Q: The target is an anti-sigma factor antagonist from Actinomycetes.

Target sequence: MDLQVRSEVRGGWTVVAVSGELDADTVPVLSDHLEETPGERVVVDLSGVPFMDTTGLSLMLDWHRRLDGAGGQFRMASLQPSVHKLFRLTELTEVMHIHASVADATT

Starting minibinder sequence: SYRRVFARILKNPNLLRLFLDYLNIFQKKARRLIAAGRTGELPALIDELVGEFEPKAREIVGGRDPQFVEEVVRHLRDTLRGLA

Folding the sequences together gives this model.
């Protein structure tokens, strides 16, 4: 199962677009990409992610804390319903910076 | 709402890891049951996992706040029910 990750700079943010399921098998692909991403203002575009397990959730939370601690910010955009439900049920919607769209997250 | 409970979970790395581990165990086992047409067994799976979780959570939190442990356990159960 392939995860595709690409990034570009938009409005002072690095936008990391993800396509595919985020689980224990695929999370390393995104994690490696994020480790090589310069800057401390990152938006992860999750519009292409139909499913995320707790390994994916943990990665999101870890990067949120890392960038917050560095004086930056980690934003998540365009969550599909199943992924949004995971964050809602774990009470992380008020913790994470969740945006309806990349445009919203980068302006 | 479990917002205040989870804020305390977030401040306790061992408890957070335990909570997330049990979510992961549930997701994996529930997917197998659903694929086998055994969705009627999901409530029993939830009871089993919550029962395993509770004493481990109590050990991590310690004896000073048994009501917090009860709230954490309730939060896990409701989360598992919502994921089912």
């Amino acid at each position: 199962m392939d995860l595709q990750v690409r990034s570009e700079v938009r409005g002072g943010w690095t936008v990391v677009a993800v396509s595919g399921e985020l689980d224990a098998d695929t999370v390393p692909v995104l994690s490696d990409h994020l480790e090589e991403t310069p800057g401390e203002r990152v938006v992860v575009d999750l519009s292409g992610v139909p499913f995320m397990d707790t390994t994916g959730l943990s990665l999101m939370l870890d990067w949120h804390r890392r960038l917050d601690g560095a004086g930056g910010q980690f934003r998540m955009a365009s969550l599909q319903p199943s992924v949004h439900k995971l964050f809602r049920l774990t009470e992380l919607t008020e913790v994470m910076h969740i945006h309806a769209s990349v445009a919203d997250a980068t302006t | 709402s479990y917002r205040r409970v989870f804020a305390r979970i977030l401040k306790n790395p061992n408890l957070l890891r335990l909570f997330l581990d049990y979510l992961n165990i549930f997701q994996k086992k529930a997917r197998r049951l659903i694929a086998a047409g055994r969705t009627g067994e999901l409530p029993a799976l939830i009871d089993e996992l919550v029962g395993e979780f509770e004493p481990k959570a109590r050990e991590i939190v310690g004896g000073r706040d048994p009501q917090f442990v009860e709230e954490v356990v309730r939060h896990l159960r409701d989360t598992l029910r919502g994921l089912a």

A: All structures and effects on binding discussed here are computed predictions, not measurements.

Q: Does the binder with p.Leu20Ser and p.Thr79Ala hold the target more tightly or more loosely than the starting design?

A: Far more loosely, by prediction, so the start remains the current lead. Binder Leu20, in helix 2, rests against target Leu57, while Thr79, in helix 4, touches target Leu89 and hydrogen-bonds to its backbone. The variant cannot be placed reliably, so its contacts are unknown and neither replacement can be singled out.

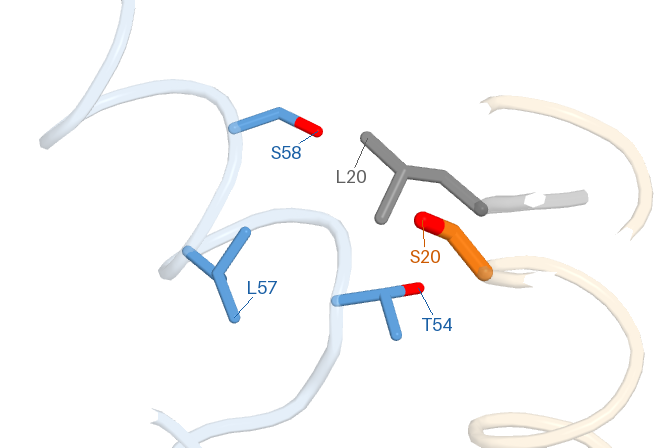
Binder p.Leu20Ser, with the old side chain in gray, the new one in orange, and target Thr54, Leu57 and Ser58 in blue. Each close-up shows one of several predicted models, with close polar atoms joined by dashes; some don't hold up in repeat predictions, and the text doesn't count them.

Q: Rank p.Phe6Met against the current lead: which binds more strongly?

A: The variant is predicted to be far stronger and becomes the current lead. In helix 1, methionine lies against target Glu91 and Leu92, as phenylalanine did. Binder His75 gains contact with Glu91, while binder Tyr2 loses its backbone hydrogen bond there and Leu20 eases off target Leu57. A flexible side chain may fit this target loop better, though the contacts hardly explain so large a gain.

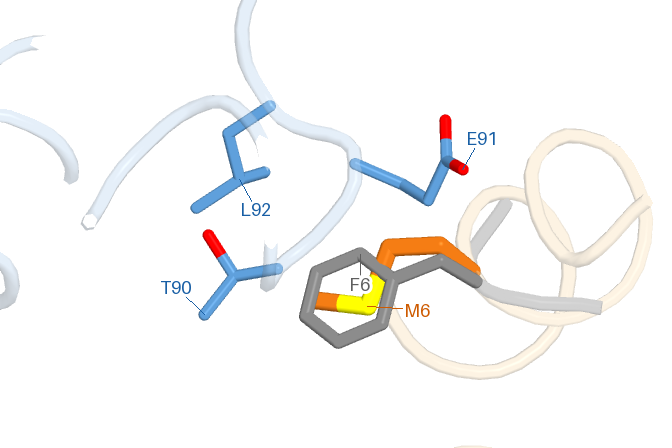
Binder p.Phe6Met beside target Thr90, Glu91 and Leu92.

Q: How would p.Leu23Tyr with p.Gln27Leu change the interaction?

A: The pair is expected to weaken it greatly. In helix 2, Tyr23 keeps leucine's contact with target Thr54 and also reaches Leu86 and Thr90. Binder Leu27 still meets target Asp53 but cannot make glutamine's hydrogen bonds to Thr54. Lost polar bonds or added bulk could be responsible.

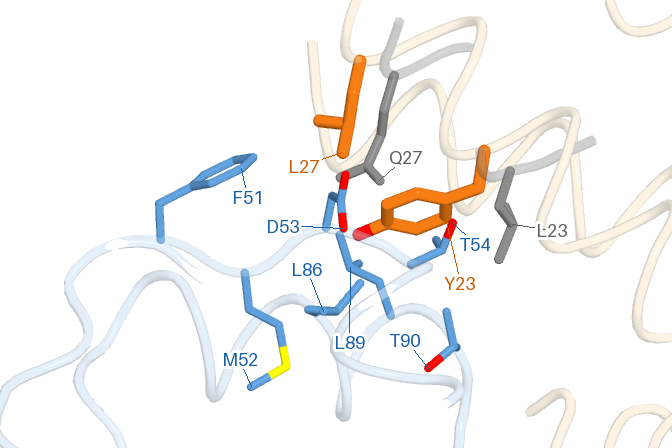
Binder p.Leu23Tyr and p.Gln27Leu with target Phe51, Met52, Asp53, Thr54, Leu86, Leu89 and Thr90.

Q: Does p.Leu20Gln bind more tightly or more loosely than the current lead?

A: Neither; its predicted binding is about the same, and Leu20 stays. Leucine only grazes target Thr54, Leu57 and Ser58, and glutamine just brushes Ser58, Leu61 and Asp62. With both so lightly engaged on this target helix, the exchange may cost little.

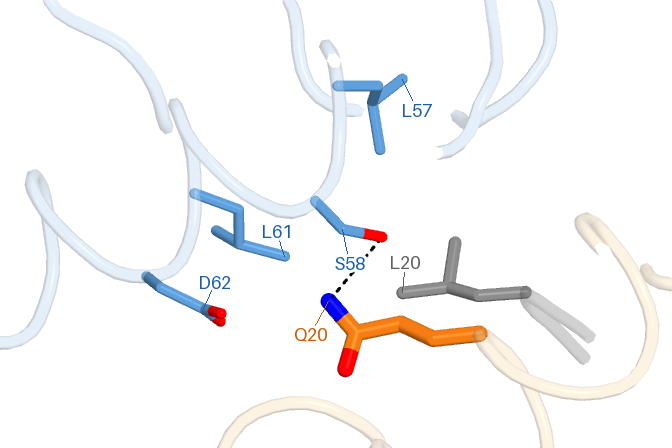
Binder p.Leu20Gln near target Leu57, Ser58, Leu61 and Asp62.

Q: Which binds more strongly, p.Tyr2Arg or the current lead?

A: The current lead, according to the prediction. Binder Tyr2, in the opening loop, leans on target Glu91. Arginine keeps that contact and adds a salt bridge, so the contacts do not explain the decline. Perhaps a charge pair competing with water is worth less here than the aromatic ring.

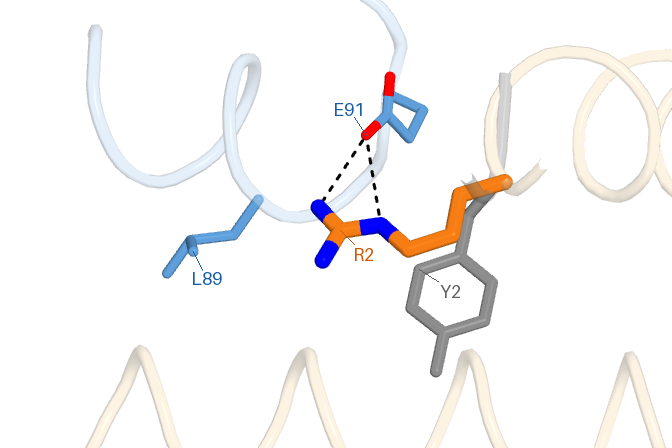
Binder p.Tyr2Arg with target Leu89 and Glu91.

Q: What would p.Arg3Lys with p.Leu16Arg do to the interaction?

A: They would weaken it sharply, as modelled. Binder Arg3, in helix 1, sits against target Glu94, whereas lysine only skims Glu91. In helix 2, Leu16 touches target Leu61, but arginine there brings a positive charge near target Arg65. Repulsion and lost packing plausibly both contribute.

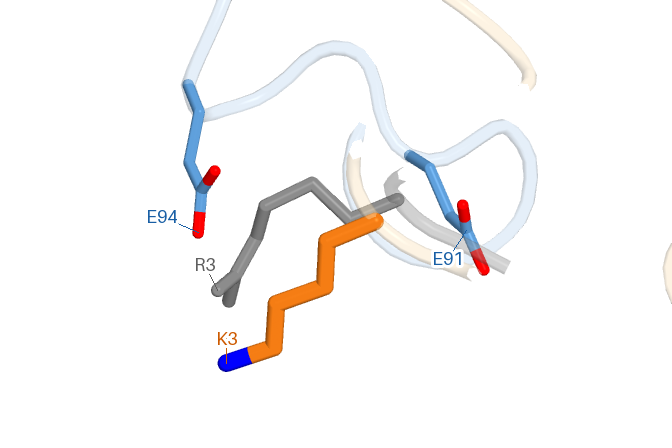
Binder p.Arg3Lys with target Glu91 and Glu94.

Q: Is binding tighter or looser with p.Gly82Tyr?

A: Much looser in the prediction. Binder Gly82, near the end of helix 4, hydrogen-bonds through its backbone to target Lys85. No trustworthy arrangement emerges with tyrosine, so it is only an inference that this spot lacks room for a ring.

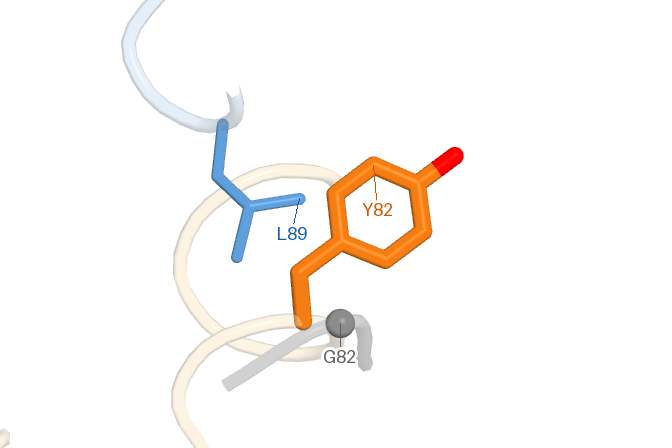
Binder p.Gly82Tyr beside target Leu89.

Q: How does p.Arg3Asn rank against the current lead?

A: The current lead is predicted to bind far more strongly. Asparagine gives up arginine's contact with target Glu94 and scarcely reaches Glu91. Binder Met6, Thr79 and Gly82 also lose contacts. Since lysine also left Glu94, arginine's length and broad charged tip probably suit this acidic loop.

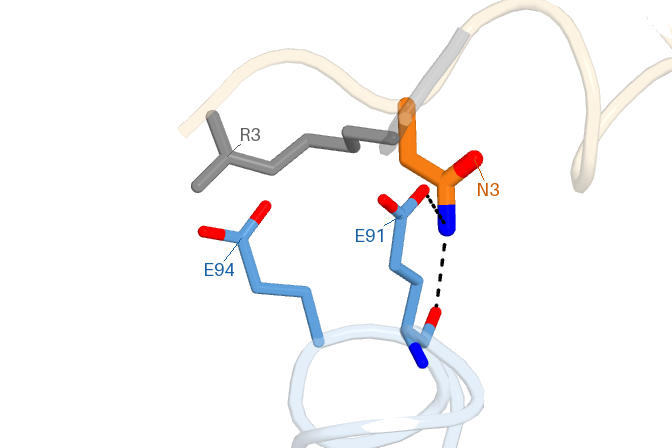
Binder p.Arg3Asn near target Glu91 and Glu94.

Q: How would p.Leu20Ile change the interaction?

A: It is expected to weaken it. Isoleucine keeps faint contact with target Leu57 and Ser58 but no longer grazes Thr54, and binder Gly82 loses its bond to target Lys85. The two side chains are similarly hydrophobic, which points to shape: isoleucine branches closer to the backbone.

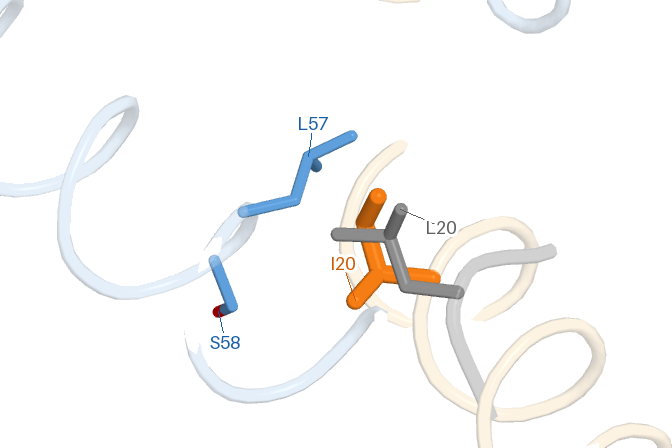
Binder p.Leu20Ile with target Leu57 and Ser58.

Q: Does p.Gln27Ala hold the target more tightly or more loosely?

A: More loosely, as computed. Alanine still touches target Asp53, but glutamine's hydrogen bonds to the backbone and side chain of target Thr54 disappear. Leucine dropped the same bonds, and this single replacement suggests that they are useful.

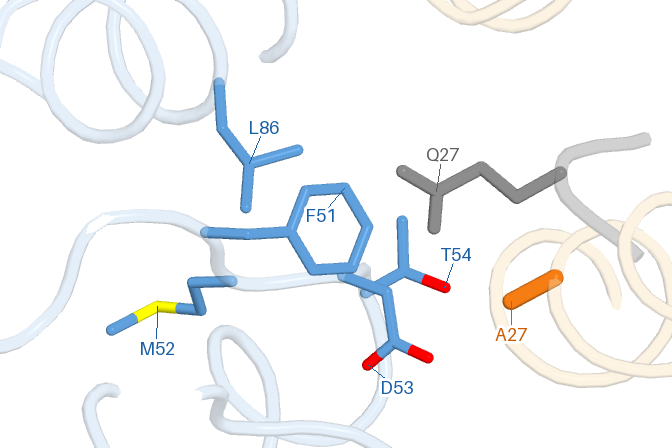
Binder p.Gln27Ala with target Phe51, Met52, Asp53, Thr54 and Leu86.

Q: Rank p.Tyr2His with p.Leu20His against the current lead.

A: Predicted binding is far stronger for the current lead. Binder His2 stays on target Glu91, and His20 engages more than leucine did, meeting target Leu57 and hydrogen-bonding to Thr54 and Ser58. However, binder Met6, Leu10 and Leu16 lose contact with target Leu92, Val95 and Leu61, respectively. The new polar bonds may not repay that lost hydrophobic packing.

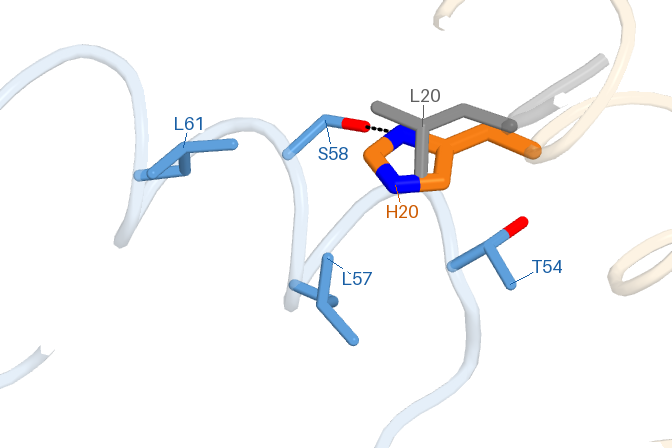
Binder p.Leu20His beside target Thr54, Leu57, Ser58 and Leu61.

Q: How would a step combining p.Leu10Met and p.Leu20Ala affect the interaction?

A: It would weaken it greatly, by prediction. In helix 1, Met10 keeps leucine's contacts with target Leu61, Leu92 and Val95 and adds His64, but loses the backbone hydrogen bond to Arg65. Binder Ala20 retains only a glancing touch on target Ser58, and binder Thr79 leaves target Leu89. The two replacements' effects cannot be separated.

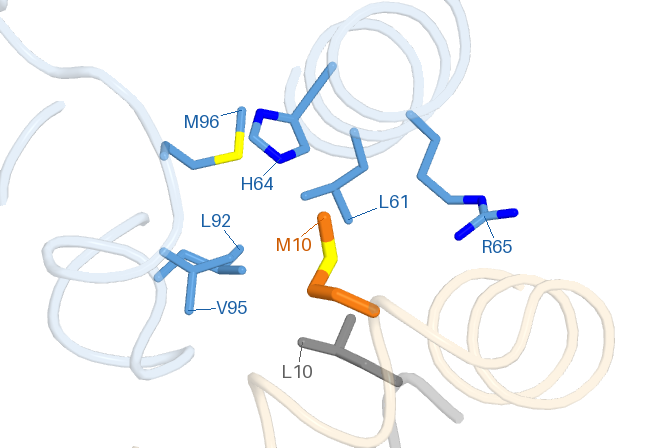
Binder p.Leu10Met among target Leu61, His64, Arg65, Leu92, Val95 and Met96.

Q: Is p.Leu20Asn a tighter or looser binder than the current lead?

A: A far looser one, as modelled. Asparagine trades leucine's light contacts for a hydrogen bond to target Ser58, while binder Gln27 loses its bond to the backbone of target Thr54. Glutamine is tolerated at position 20, so polarity alone is an unlikely cause; the shorter amide may bond at its neighbor's expense.

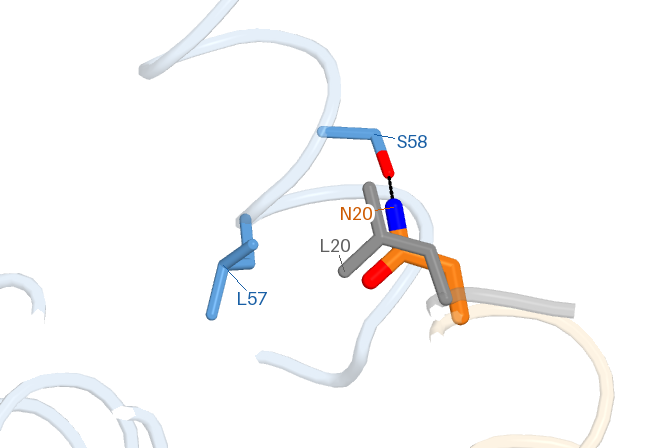
Binder p.Leu20Asn with target Leu57 and Ser58.

Q: Between p.Leu23Ala and the current lead, which binds more strongly?

A: The current lead, by a wide predicted margin. Alanine touches target Thr54 as leucine does, but binder Thr79 stops packing against target Leu89, and Gly82 loses its bond to target Lys85. Some bulk at position 23 may help keep helix 4 seated.

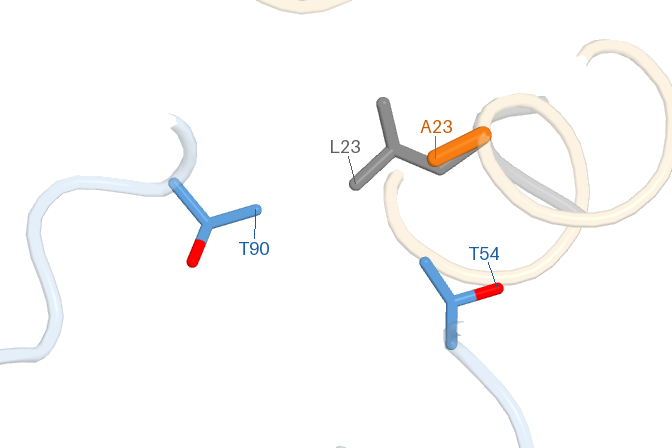
Binder p.Leu23Ala near target Thr54 and Thr90.

Q: How would p.Leu20Phe with p.Asn24Arg change the interaction?

A: They are predicted to strengthen it, and both carry forward into the current lead. Where leucine made only faint contact, binder Phe20 settles against target Thr54, Leu57, Ser58 and Leu61. One turn along helix 2, Arg24 packs against Thr54 in place of asparagine's hydrogen bonds. Binder Arg31 gains target Phe51, while binder Leu16 leaves Leu61. The broad ring plausibly covers this partly hydrophobic helix better, but neither replacement is tested alone.

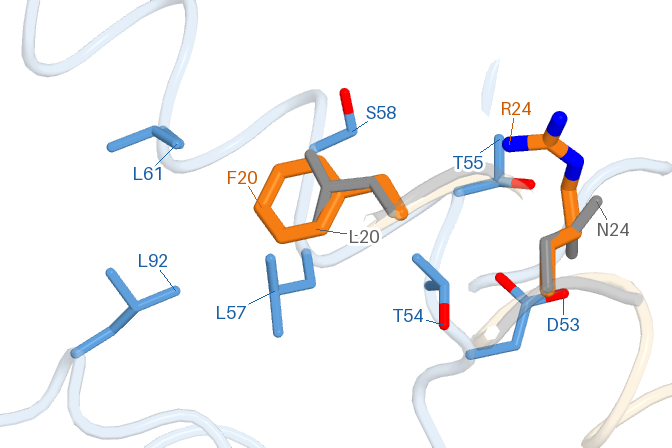
Binder p.Leu20Phe and p.Asn24Arg with target Asp53, Thr54, Thr55, Leu57, Ser58, Leu61 and Leu92.

Q: With p.Met6Tyr and p.Phe20Val, is binding tighter or looser?

A: Far looser, the prediction says. Binder Met6 rests on target Glu91 and Leu92, and Phe20 spans the target helix from Thr54 to Leu61. The variant has no dependable bound structure. A ring may again fit poorly at position 6, and valine may be too short at 20, but both ideas are conjecture.

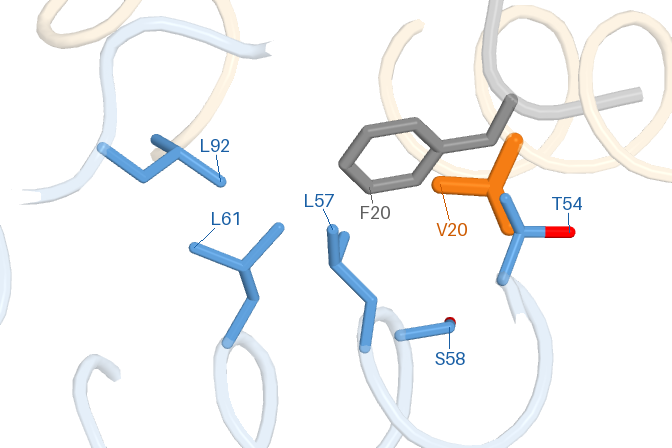
Binder p.Phe20Val with target Thr54, Leu57, Ser58, Leu61 and Leu92.

Q: Rank p.Leu23Ile against the current lead: which binds more strongly?

A: The variant is computed to be stronger and becomes the current lead. Isoleucine touches target Thr54 just as leucine did, so the differences lie elsewhere. Binder Phe20 gains target Leu92 and a backbone hydrogen bond to Thr54, and binder Arg24 reaches target Asp53. Binder Gln27 loses its bond to the Thr54 side chain, and His75 leaves target Glu91. Similar bulk with different branching may seat helix 2 better.

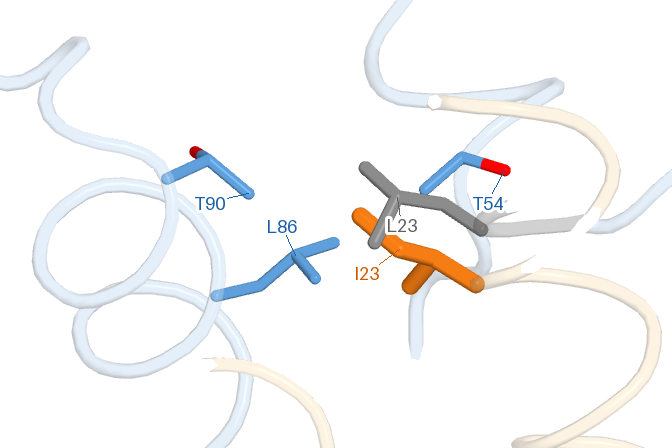
Binder p.Leu23Ile beside target Thr54, Leu86 and Thr90.

Q: Which design ranks highest overall?

A: The one carrying p.Phe6Met, p.Leu20Phe, p.Leu23Ile and p.Asn24Arg, which is predicted to bind far better than the start and has a confidently modelled interface.

Its sequence: SYRRVMARILKNPNLLRLFFDYIRIFQKKARRLIAAGRTGELPALIDELVGEFEPKAREIVGGRDPQFVEEVVRHLRDTLRGLA

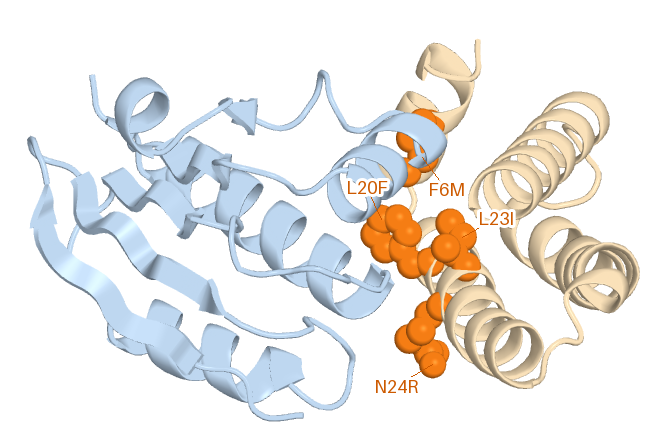
The whole final complex, with the target in pale blue, the binder in pale orange, and side chains that differ from the start as orange spheres.

Q: What does this target want from a binder?

A: Along the target stretch from Glu91 to Val95, the predictions favor binder tyrosine at position 2, arginine at 3 for a salt bridge with Glu94, and flexible methionine at 6. Binder Leu10 joins that methionine on target Leu92.

In helix 2, they favor phenylalanine at 20 together with arginine at 24, with the ring covering target Leu57, Leu61 and Leu92. Position 23 does best with a medium, branched hydrophobic residue, isoleucine, and 27 with glutamine, which bonds to the backbone of target Met52 and Thr54. Binder Arg31 pairs with target Glu21, though it is never varied. In helix 4, the favored design keeps Thr79 and Leu83 against target Leu89, and small Gly82 beside target Lys85.

The predictions disfavor asparagine at binder position 3 or 20, isoleucine at 20, alanine at 23 or 27, and a bulky ring at 6 or 82. Positive charge near target Arg65 is suspect too, on the evidence of one paired step. An added salt bridge or hydrogen bond does not by itself improve predicted binding, so each replacement needs judging by what the rest of the interface keeps.